The target is a bacterial antibiotic biosynthesis monooxygenase.

Target sequence: MTVNVLAHFVARADRAEQLATLLTGLIAPTRAEAGCRMYTLWRNREDPRRFTMVETWDSDAALDTHLATPHVQNAVTKLDELLDEPLRLERCSNCGG

Starting nanobody, numbered sequentially along the chain: QVQLVESGGGLVQAGGSLRLSCVVSGSTFSRSNMGWYRQAPGKQRELVAAIMSNGITNYVDSVKGRFTISKDNAKKTVYLQMNSLKPEDTADYFCNLLTFGVTLNMVWGQGTQVTVSS

The predicted pose of the binder on its target:
């Protein structure tokens, strides 16, 4: 069963561009992973400190493997100084469309 | 509340070995991702080794073949066996626990210093 993920990020004041760079840097290596179906970064138009990574994975195991990769692990260590609140990760079922 | 306590750091000559330990309290240890990170003065914290809840391990290239991460679920302890140490390995070493629930919960230990002399 595929896994749909929304990962929500809120940057600290004056850190939004650093966060954008960090998150954008994850796109290419993540899309290269075998189980990645979609991995796209969106930035909130009303509050540009807010970002959402919209993801689809082949399975829970594919998502777990992704979270274990060096590129994710390295990014996670930098988030403490960039985020204004804890990263919120939502696992979603397709409910329509 | 989750707490992480590192131990095993110290001064060692190049080529020597150290074993770092990280004891975890207040968590579902077997369902958490665990890792060792290091930070040299003036540098950013970097991943050294990780062991995931599903058993997958990862290492940064500079330590592959020299360092081994492992865990003991009964003792709720993660280890980093460091062999063939080099001066470049000198850093503060931090244990990390990562849980993927509704929010990403990330906990760090206080760190243990490793100094490798030439």
């Amino acid at each position: 069963m595929t896994v749909n993920v929304l990962a929500h990020f809120v940057a600290r004041a004056d850190r939004a561009e650093q966060l954008a760079t960090l998150l954008t840097g994850l796109i290419a290596p993540t899309r290269a992973e075998a189980g990645c179906r979609m991995y796209t970064l969106w930035r909130n138009r009303e509050d540009p400190r807010r970002f959402t990574m919209v993801e689809t994975w082949d399975s829970d195991a594919a998502l777990d493997t992704h979270l274990a990769t060096p590129h994710v692990q390295n990014a996670v260590t930098k988030l403490d100084e960039l985020l204004d609140e804890p990263l919120r990760l939502e696992r979603c079922s397709n409910c329509g469309g | 509340q989750v707490q992480l306590v590192e131990s095993g750091g110290g001064l060692v000559q190049a080529g020597g070995s150290l074993r770092l330990s990280c004891v975890v309290s207040g968590s579902t240890f077997s369902r958490s991702n665990m890792g060792w990170y290091r930070q040299a003065p003036g540098k950013q914290r970097e991943l050294v080794a990780a062991i995931m809840s599903n058993g997958i391990t990862n290492y940064v290239d500079s330590v592959k073949g020299r360092f081994t991460i492992s865990k003991d679920n009964a003792k709720k302890t993660v280890y980093l066996q460091m062999n063939s140490l080099k001066p470049e390995d000198t850093a503060d070493y931090f244990c990390n626990l990562l849980t993927f629930g509704v929010t990403l919960n990330m906990v760090w230990g206080q760190g243990t210093q490793v100094t490798v002399s030439s």

Every structure, gain, loss and neutral result here is a computational estimate, not a measurement.

## Step 1: A polar swap in CDR3

What does M106Q do to the starting nanobody? It is predicted to impair binding. An amide replaces a hydrophobic side chain in CDR3, but neither version can be placed reliably on the target, so contacts cannot explain the loss. The starting design remains the incumbent, the best so far.

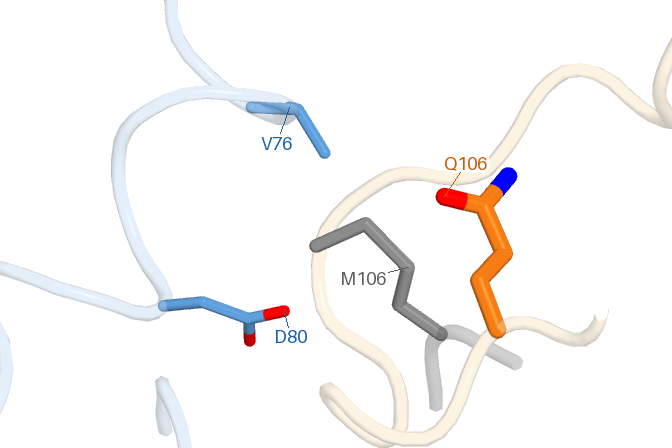
M106Q with target Val76 and Asp80, showing the old side chain in gray, the new one in orange and target residues in blue. In every panel, a dashed line is a polar contact in that particular model; the text goes by what most predictions agree on, which may be fewer bonds.

## Step 2: Valine in, valine out

How do N33V in CDR1 and V102T in CDR3 fare together? They bring a predicted gain and form the new incumbent.

The nanobody now has a credible position on the target. Its Thr102 makes a backbone-to-backbone hydrogen bond with Leu89 on a target strand, while its Val33 grazes the target's helical Leu67 and Gln73. Either change, or both, could be responsible.

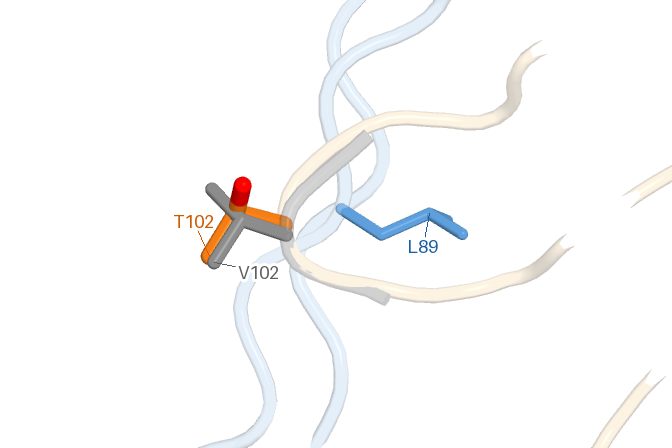
V102T beside target Leu89.

## Step 3: Smaller side chains

What happens with N58A in CDR2 and F100S in CDR3? The pair is expected to reduce affinity and is dropped.

In the incumbent, Asn58 rests against target Pro70, and Phe100 lies on target Leu67 and Leu89 while its backbone hydrogen-bonds to target Arg91. The variant has no dependable binding geometry. Taking an aromatic ring off those leucines is a plausible cause, though it is not tested alone.

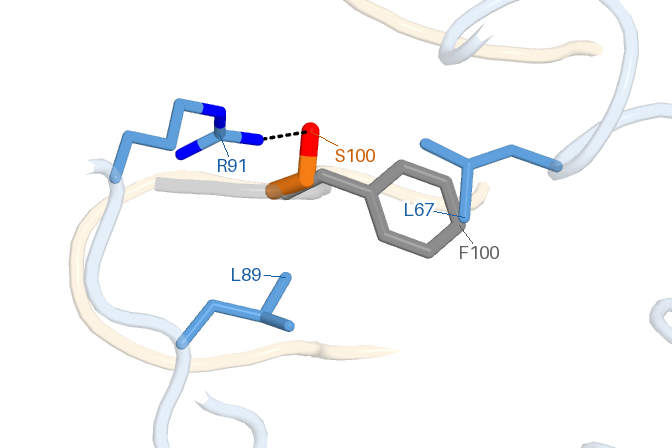
F100S with target Leu67, Leu89 and Arg91.

## Step 4: An acid and branched neighbors

What comes of combining N58E, T103I and L104V? Binding is predicted to improve, and all three carry forward.

Binder Glu58 keeps the contact with target Pro70 and also reaches Ala68. In CDR3, Ile103 sits against target Pro86 and Arg88, as threonine did. Binder Val104 retains the backbone hydrogen bond and packing with target Leu87 and adds Leu89, which binder Phe100 gives up. Binder Met106 also meets target Thr77. A better nonpolar fit along the strand may contribute.

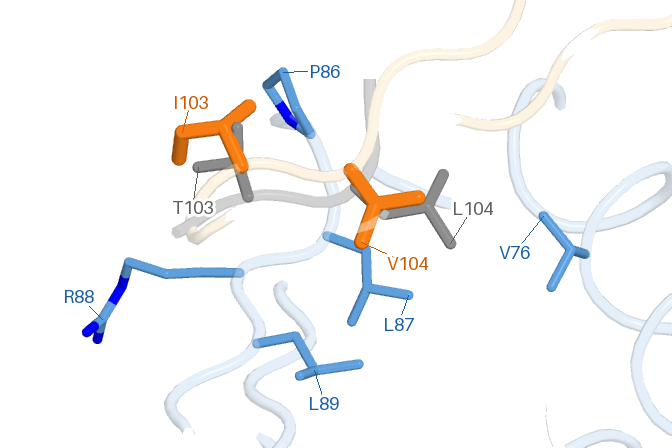
L104V and T103I with target Pro86, Leu87, Arg88 and Leu89.

## Step 5: Facing the helices

How does the design respond to V33M and N54V? With a predicted loss, so the incumbent stays.

Binder Val33 contacts target Leu67, Ala68 and Gln73, whereas the longer methionine misses Leu67. In CDR2, Asn54 hydrogen-bonds to target Asp64, which a valine side chain cannot do, and Val54 finds no lasting contact. These losses apparently outweigh a new contact between binder Met52 and target Ala68.

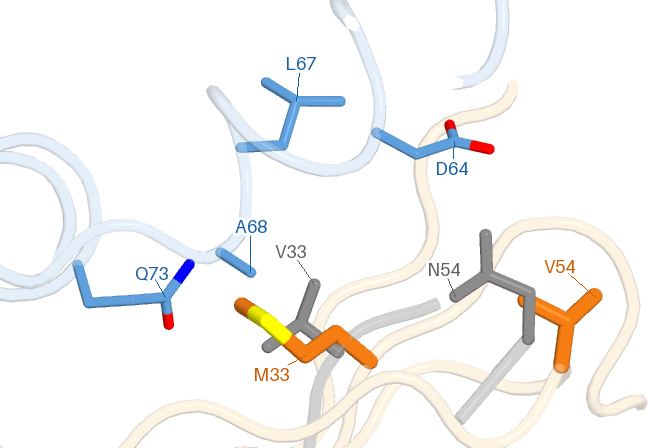
V33M and N54V with target Asp64, Leu67, Ala68 and Gln73.

## Step 6: Shifting charge

What about R31Q with F100E? This pair is expected to reduce affinity sharply and is discarded.

CDR1's Arg31 forms salt bridges with target Asp60 and Asp64 and leans on Leu67 and the like-charged Arg91. Binder Phe100 also covers target Leu67. The variant removes the bridging charge, offers that leucine a carboxylate, and can no longer be placed with confidence. Both changes could be costly.

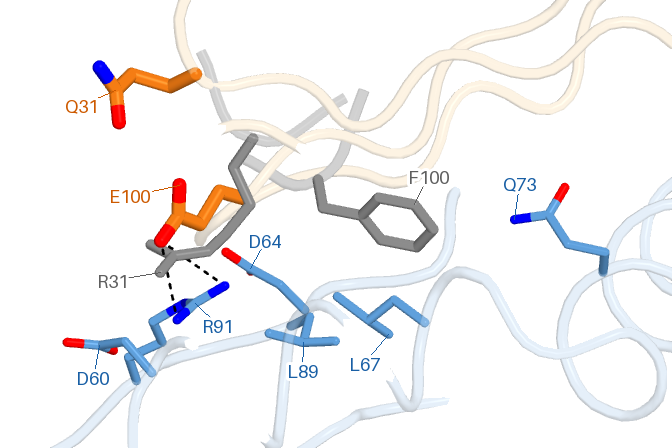
F100E and R31Q with target Asp60, Asp64, Leu67 and Arg91.

## Step 7: Moving a branch

Does L98I, alone in CDR3, make a difference? It is predicted to improve binding and joins the incumbent.

Both isomers press against Val76 on a target helix, so the contacts do not explain the gain. Isoleucine branches closer to the backbone, which may fit the surface better or steady the base of the loop.

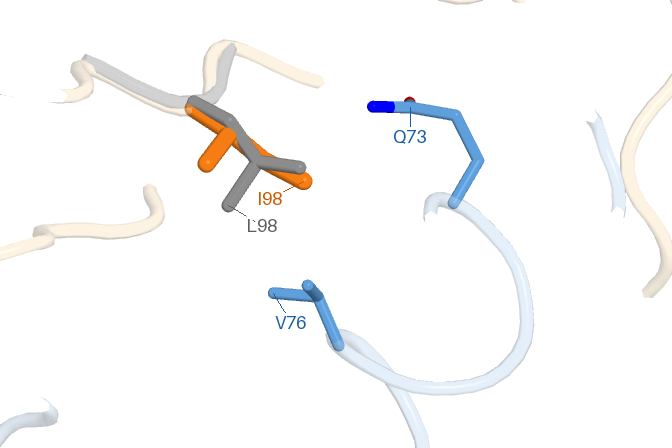
L98I beside target Gln73 and Val76.

## Step 8: Threonine and proline

Where do R31T and I103P lead? To a predicted loss, and neither is kept.

Binder Thr31 lacks arginine's salt bridges and only brushes target Arg91. Binder Pro103 keeps target Pro86 but loses Arg88. Nearby, binder Thr102 trades its backbone pairing with target Leu89 for a different hydrogen bond to that backbone, and binder Val104 leaves Leu89, suggesting that proline distorts the strand pairing. Binder Glu58 also loses target Thr69.

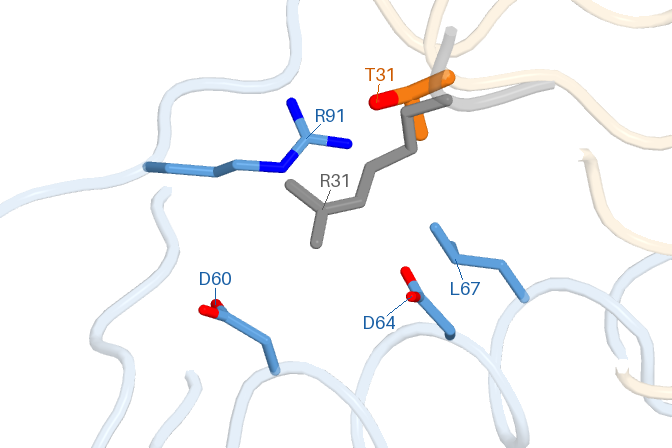
R31T with target Asp60, Asp64, Leu67 and Arg91.

## Step 9: At the margins

What is the effect of F29S in CDR1 and G101D in CDR3? They are expected to enhance affinity, and both are retained.

Neither residue at binder position 29 holds a contact, and Asp101, like glycine, only skims target Leu89 and Arg91. A negative charge near that arginine might help, but the contacts offer no clear explanation.

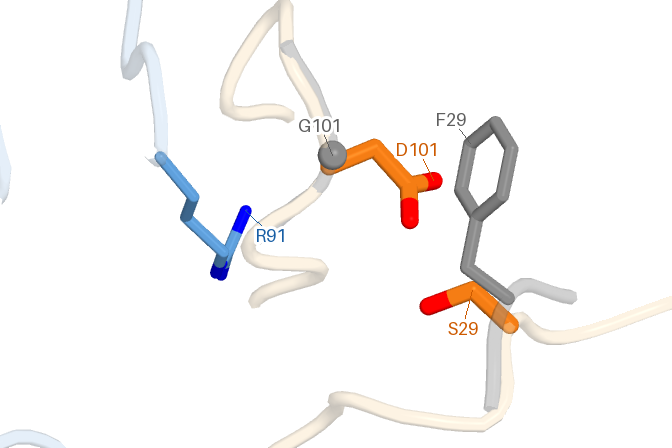
G101D and F29S, shown with target Arg91.

## Step 10: A hydroxyl and a carboxylate

How do Y59F and V104D play out? The predicted loss is large, and the incumbent stands.

CDR2's Tyr59 makes only glancing contact with target Pro70. Binder Val104 is more involved, pairing backbones with target Leu87 and nestling against Leu87 and Leu89. The variant has no reliable docked position. A charge against those leucines seems the likelier cause, since burying aspartate strips away its water.

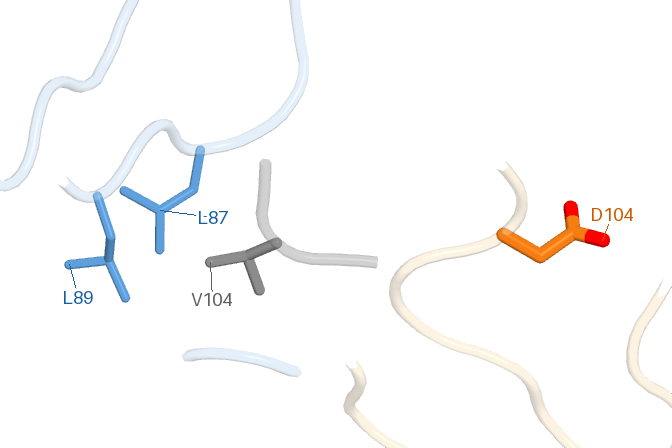
V104D, overlaid on the incumbent's pose, with target Leu87 and Leu89.

## Step 11: Revisiting position 98

What if I98L restores the original leucine? It is predicted to impair binding severely, so Ile98 stays.

Leucine still meets target Val76, but binder Arg31 loses target Leu67, and binder Phe100 loses target Val76 and Leu89. Side-chain shape here seems to influence how other binder residues settle. The preference agrees with step 7 and is stronger in this background.

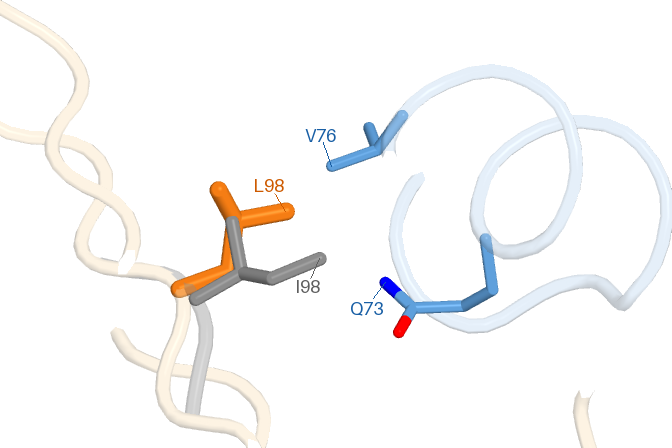
I98L beside target Gln73 and Val76.

## Step 12: Away from the contacts

Do M34I in CDR1 and N105R in CDR3 matter? Together they give a predicted gain and enter the incumbent.

Neither position touches the target consistently, before or after. An effect on loop shape or overall charge is possible, but the contacts leave this result unexplained.

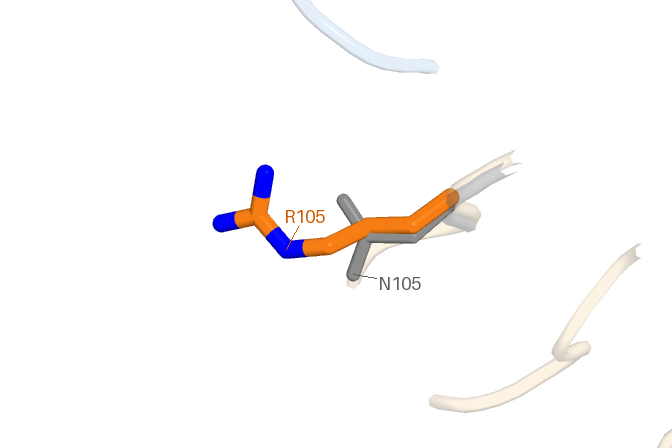
N105R, with no target residue near enough to draw.

## Step 13: Across CDR2 and CDR3

What follows from I56L, T102I and M106N? Affinity is expected to fall steeply, and the set is dropped.

Binder Leu56 keeps target Thr65 but loses Asp64, while binder Ile102 preserves the backbone bond to target Leu89. Binder Asn106 exchanges methionine's packing on target Thr77 for a hydrogen bond to Asp80. Elsewhere, binder Val33, Tyr37 and Phe100 lose contacts with target Leu67, Gln73 and Val76, respectively. This suggests a broad loosening that cannot be pinned on one change.

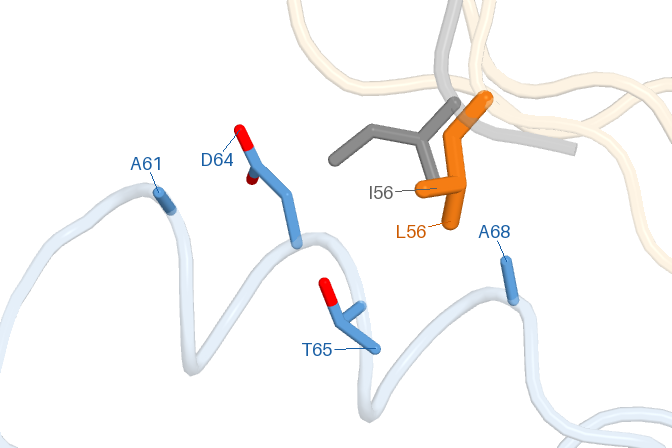
I56L with target Ala61, Asp64, Thr65 and Ala68.

## Step 14: Similar chemistry in CDR2

How do M52I and N54S compare with the incumbent? Predicted binding is essentially unchanged, and they are not adopted.

Binder Ser54 hydrogen-bonds to target Asp64 as asparagine does. Binder Ile52 stays against Asp64 and adds target Leu67, while binder Ile56 slips off Asp64. Keeping a hydrogen-bond donor may be why this pair is tolerated.

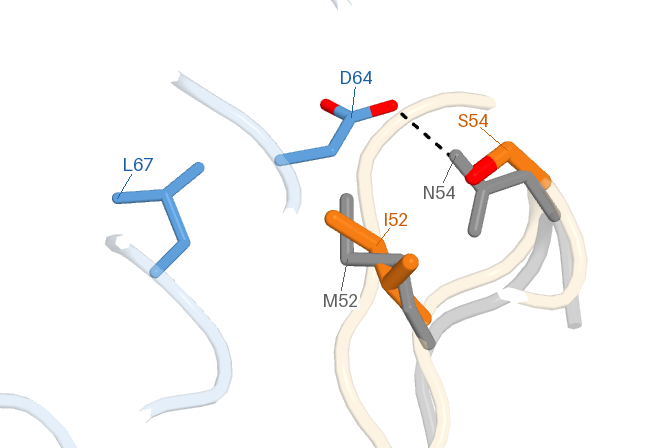
M52I and N54S with target Asp64 and Leu67.

## Step 15: Short and polar

What do R31N and M52T bring? They are predicted to improve binding, and both carry forward.

Binder Asn31 gives up the salt bridges to target Asp60 and Asp64 and the Leu67 contact, but rests on target Arg91 without a repelling charge. Binder Thr52 still meets Asp64. Binder Ala50 gains target Ala68, while binder Val33 and Val104 lose target Gln73 and Leu89, respectively.

Relieving repulsion may help, but it is no guarantee: neutral glutamine and threonine at position 31 both appear in losing pairs.

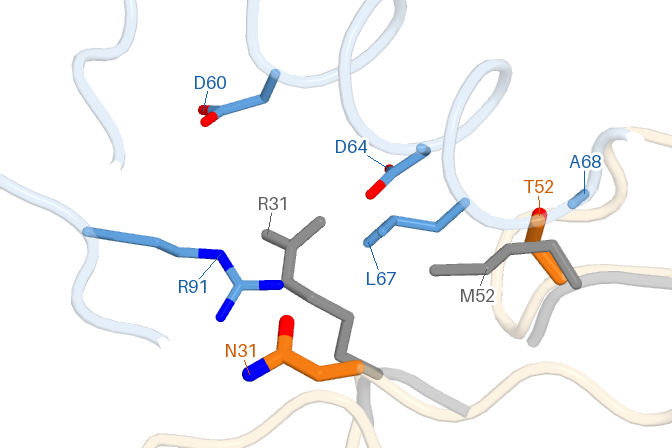
R31N and M52T with target Asp60, Asp64, Leu67, Ala68 and Arg91.

## Step 16: Removing a side chain

What does I56G do in CDR2? Its predicted effect is neutral, and the incumbent keeps isoleucine.

The contact with target Thr65 disappears, as do those from binder Asn31 to target Arg91 and binder Thr52 to target Asp64. These contacts apparently contribute little, or something offsets their loss.

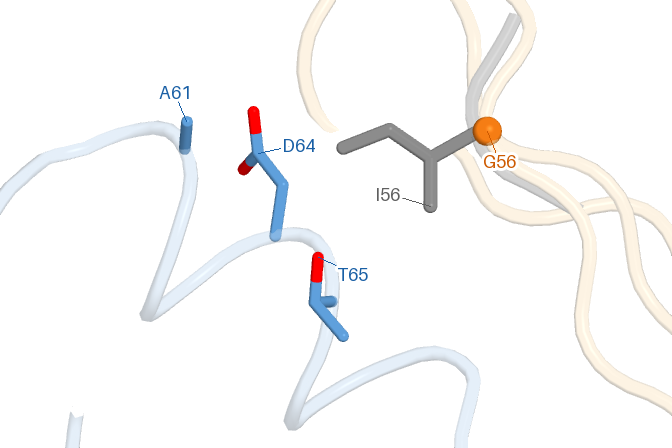
I56G with target Ala61, Asp64 and Thr65.

## Step 17: Bulk and polarity

How does the combination of A50M, F100Q and T102E fare? It produces a large predicted loss and is rejected.

CDR2's Met50 adds target Gln73 to its Ala68 contact. Binder Gln100 keeps target Leu67 but swaps Val76 for Leu89, and the backbone hydrogen bonds from positions 100 and 102 survive. Binder Val104 and Met106 gain packing, yet binder Asn31 loses target Arg91, Val33 loses target Ala68, and Tyr37 loses its bond to the backbone of target Gln73. Crowding at position 50 or polar groups beside the target's leucines could be responsible.

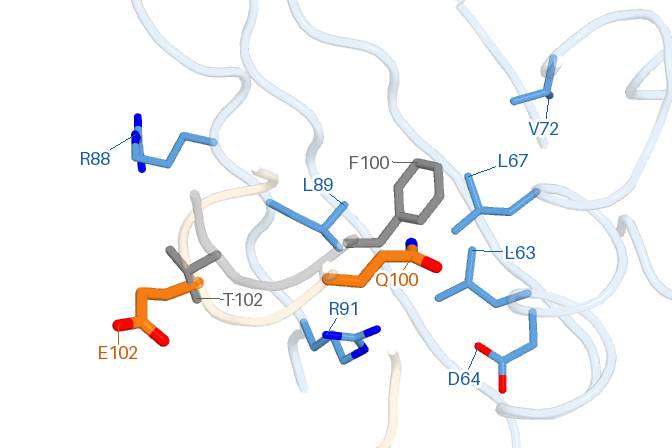
F100Q and T102E with target Leu67, Arg88, Leu89 and Arg91.

## What this target wants

The best design is the incumbent from step 15, predicted to bind far better than the start and with a confidently modelled interface. It carries F29S, R31N, N33V, M34I, M52T, N58E, L98I, G101D, V102T, T103I, L104V and N105R.

Final sequence: QVQLVESGGGLVQAGGSLRLSCVVSGSTSSNSVIGWYRQAPGKQRELVAAITSNGITEYVDSVKGRFTISKDNAKKTVYLQMNSLKPEDTADYFCNLITFDTIVRMVWGQGTQVTVSS

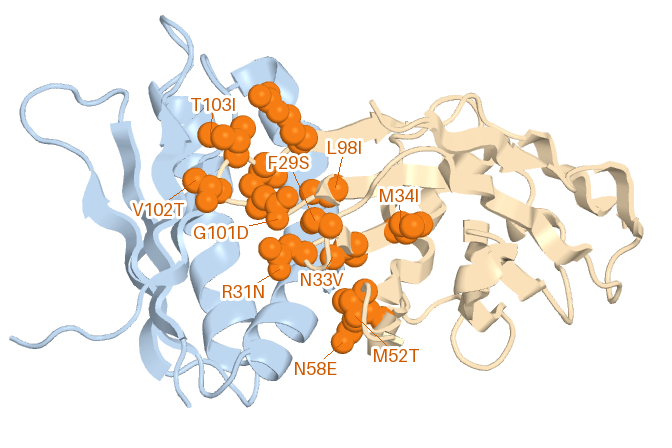
The final complex, with the target in pale blue, the binder in pale orange and side chains that differ from the start as orange spheres.

The predictions favor a CDR3 that pairs with the target's strand and covers nearby hydrophobic surface. Binder Thr102 and Val104 bond backbone to backbone with target Leu89 and Leu87, and binder Ile103 lies over target Pro86 and Arg88. The binder's aromatic Phe100 spans target Leu67 and Val76. Isoleucine over leucine at position 98, also against Val76, is the best-isolated preference.

Along the target's helices, the predictions favor compact binder residues: Val33 on target Leu67 and Ala68, Ala50 on Ala68, and a donor such as asparagine or serine at 54 for target Asp64. Binder Glu58 meets target Ala68 and Thr69, while framework Tyr37, Leu47, Val60 and Trp108 engage the target from Pro70 to Thr77. Salt bridges from position 31 and a side chain at 56 appear dispensable.

The predictions argue against polar replacements for Phe100, aspartate at 104, proline at 103, amides in place of Met106, methionine at 33 or 50, and valine at 54. Apart from M106Q, these warnings come from combined changes, so each is tentative.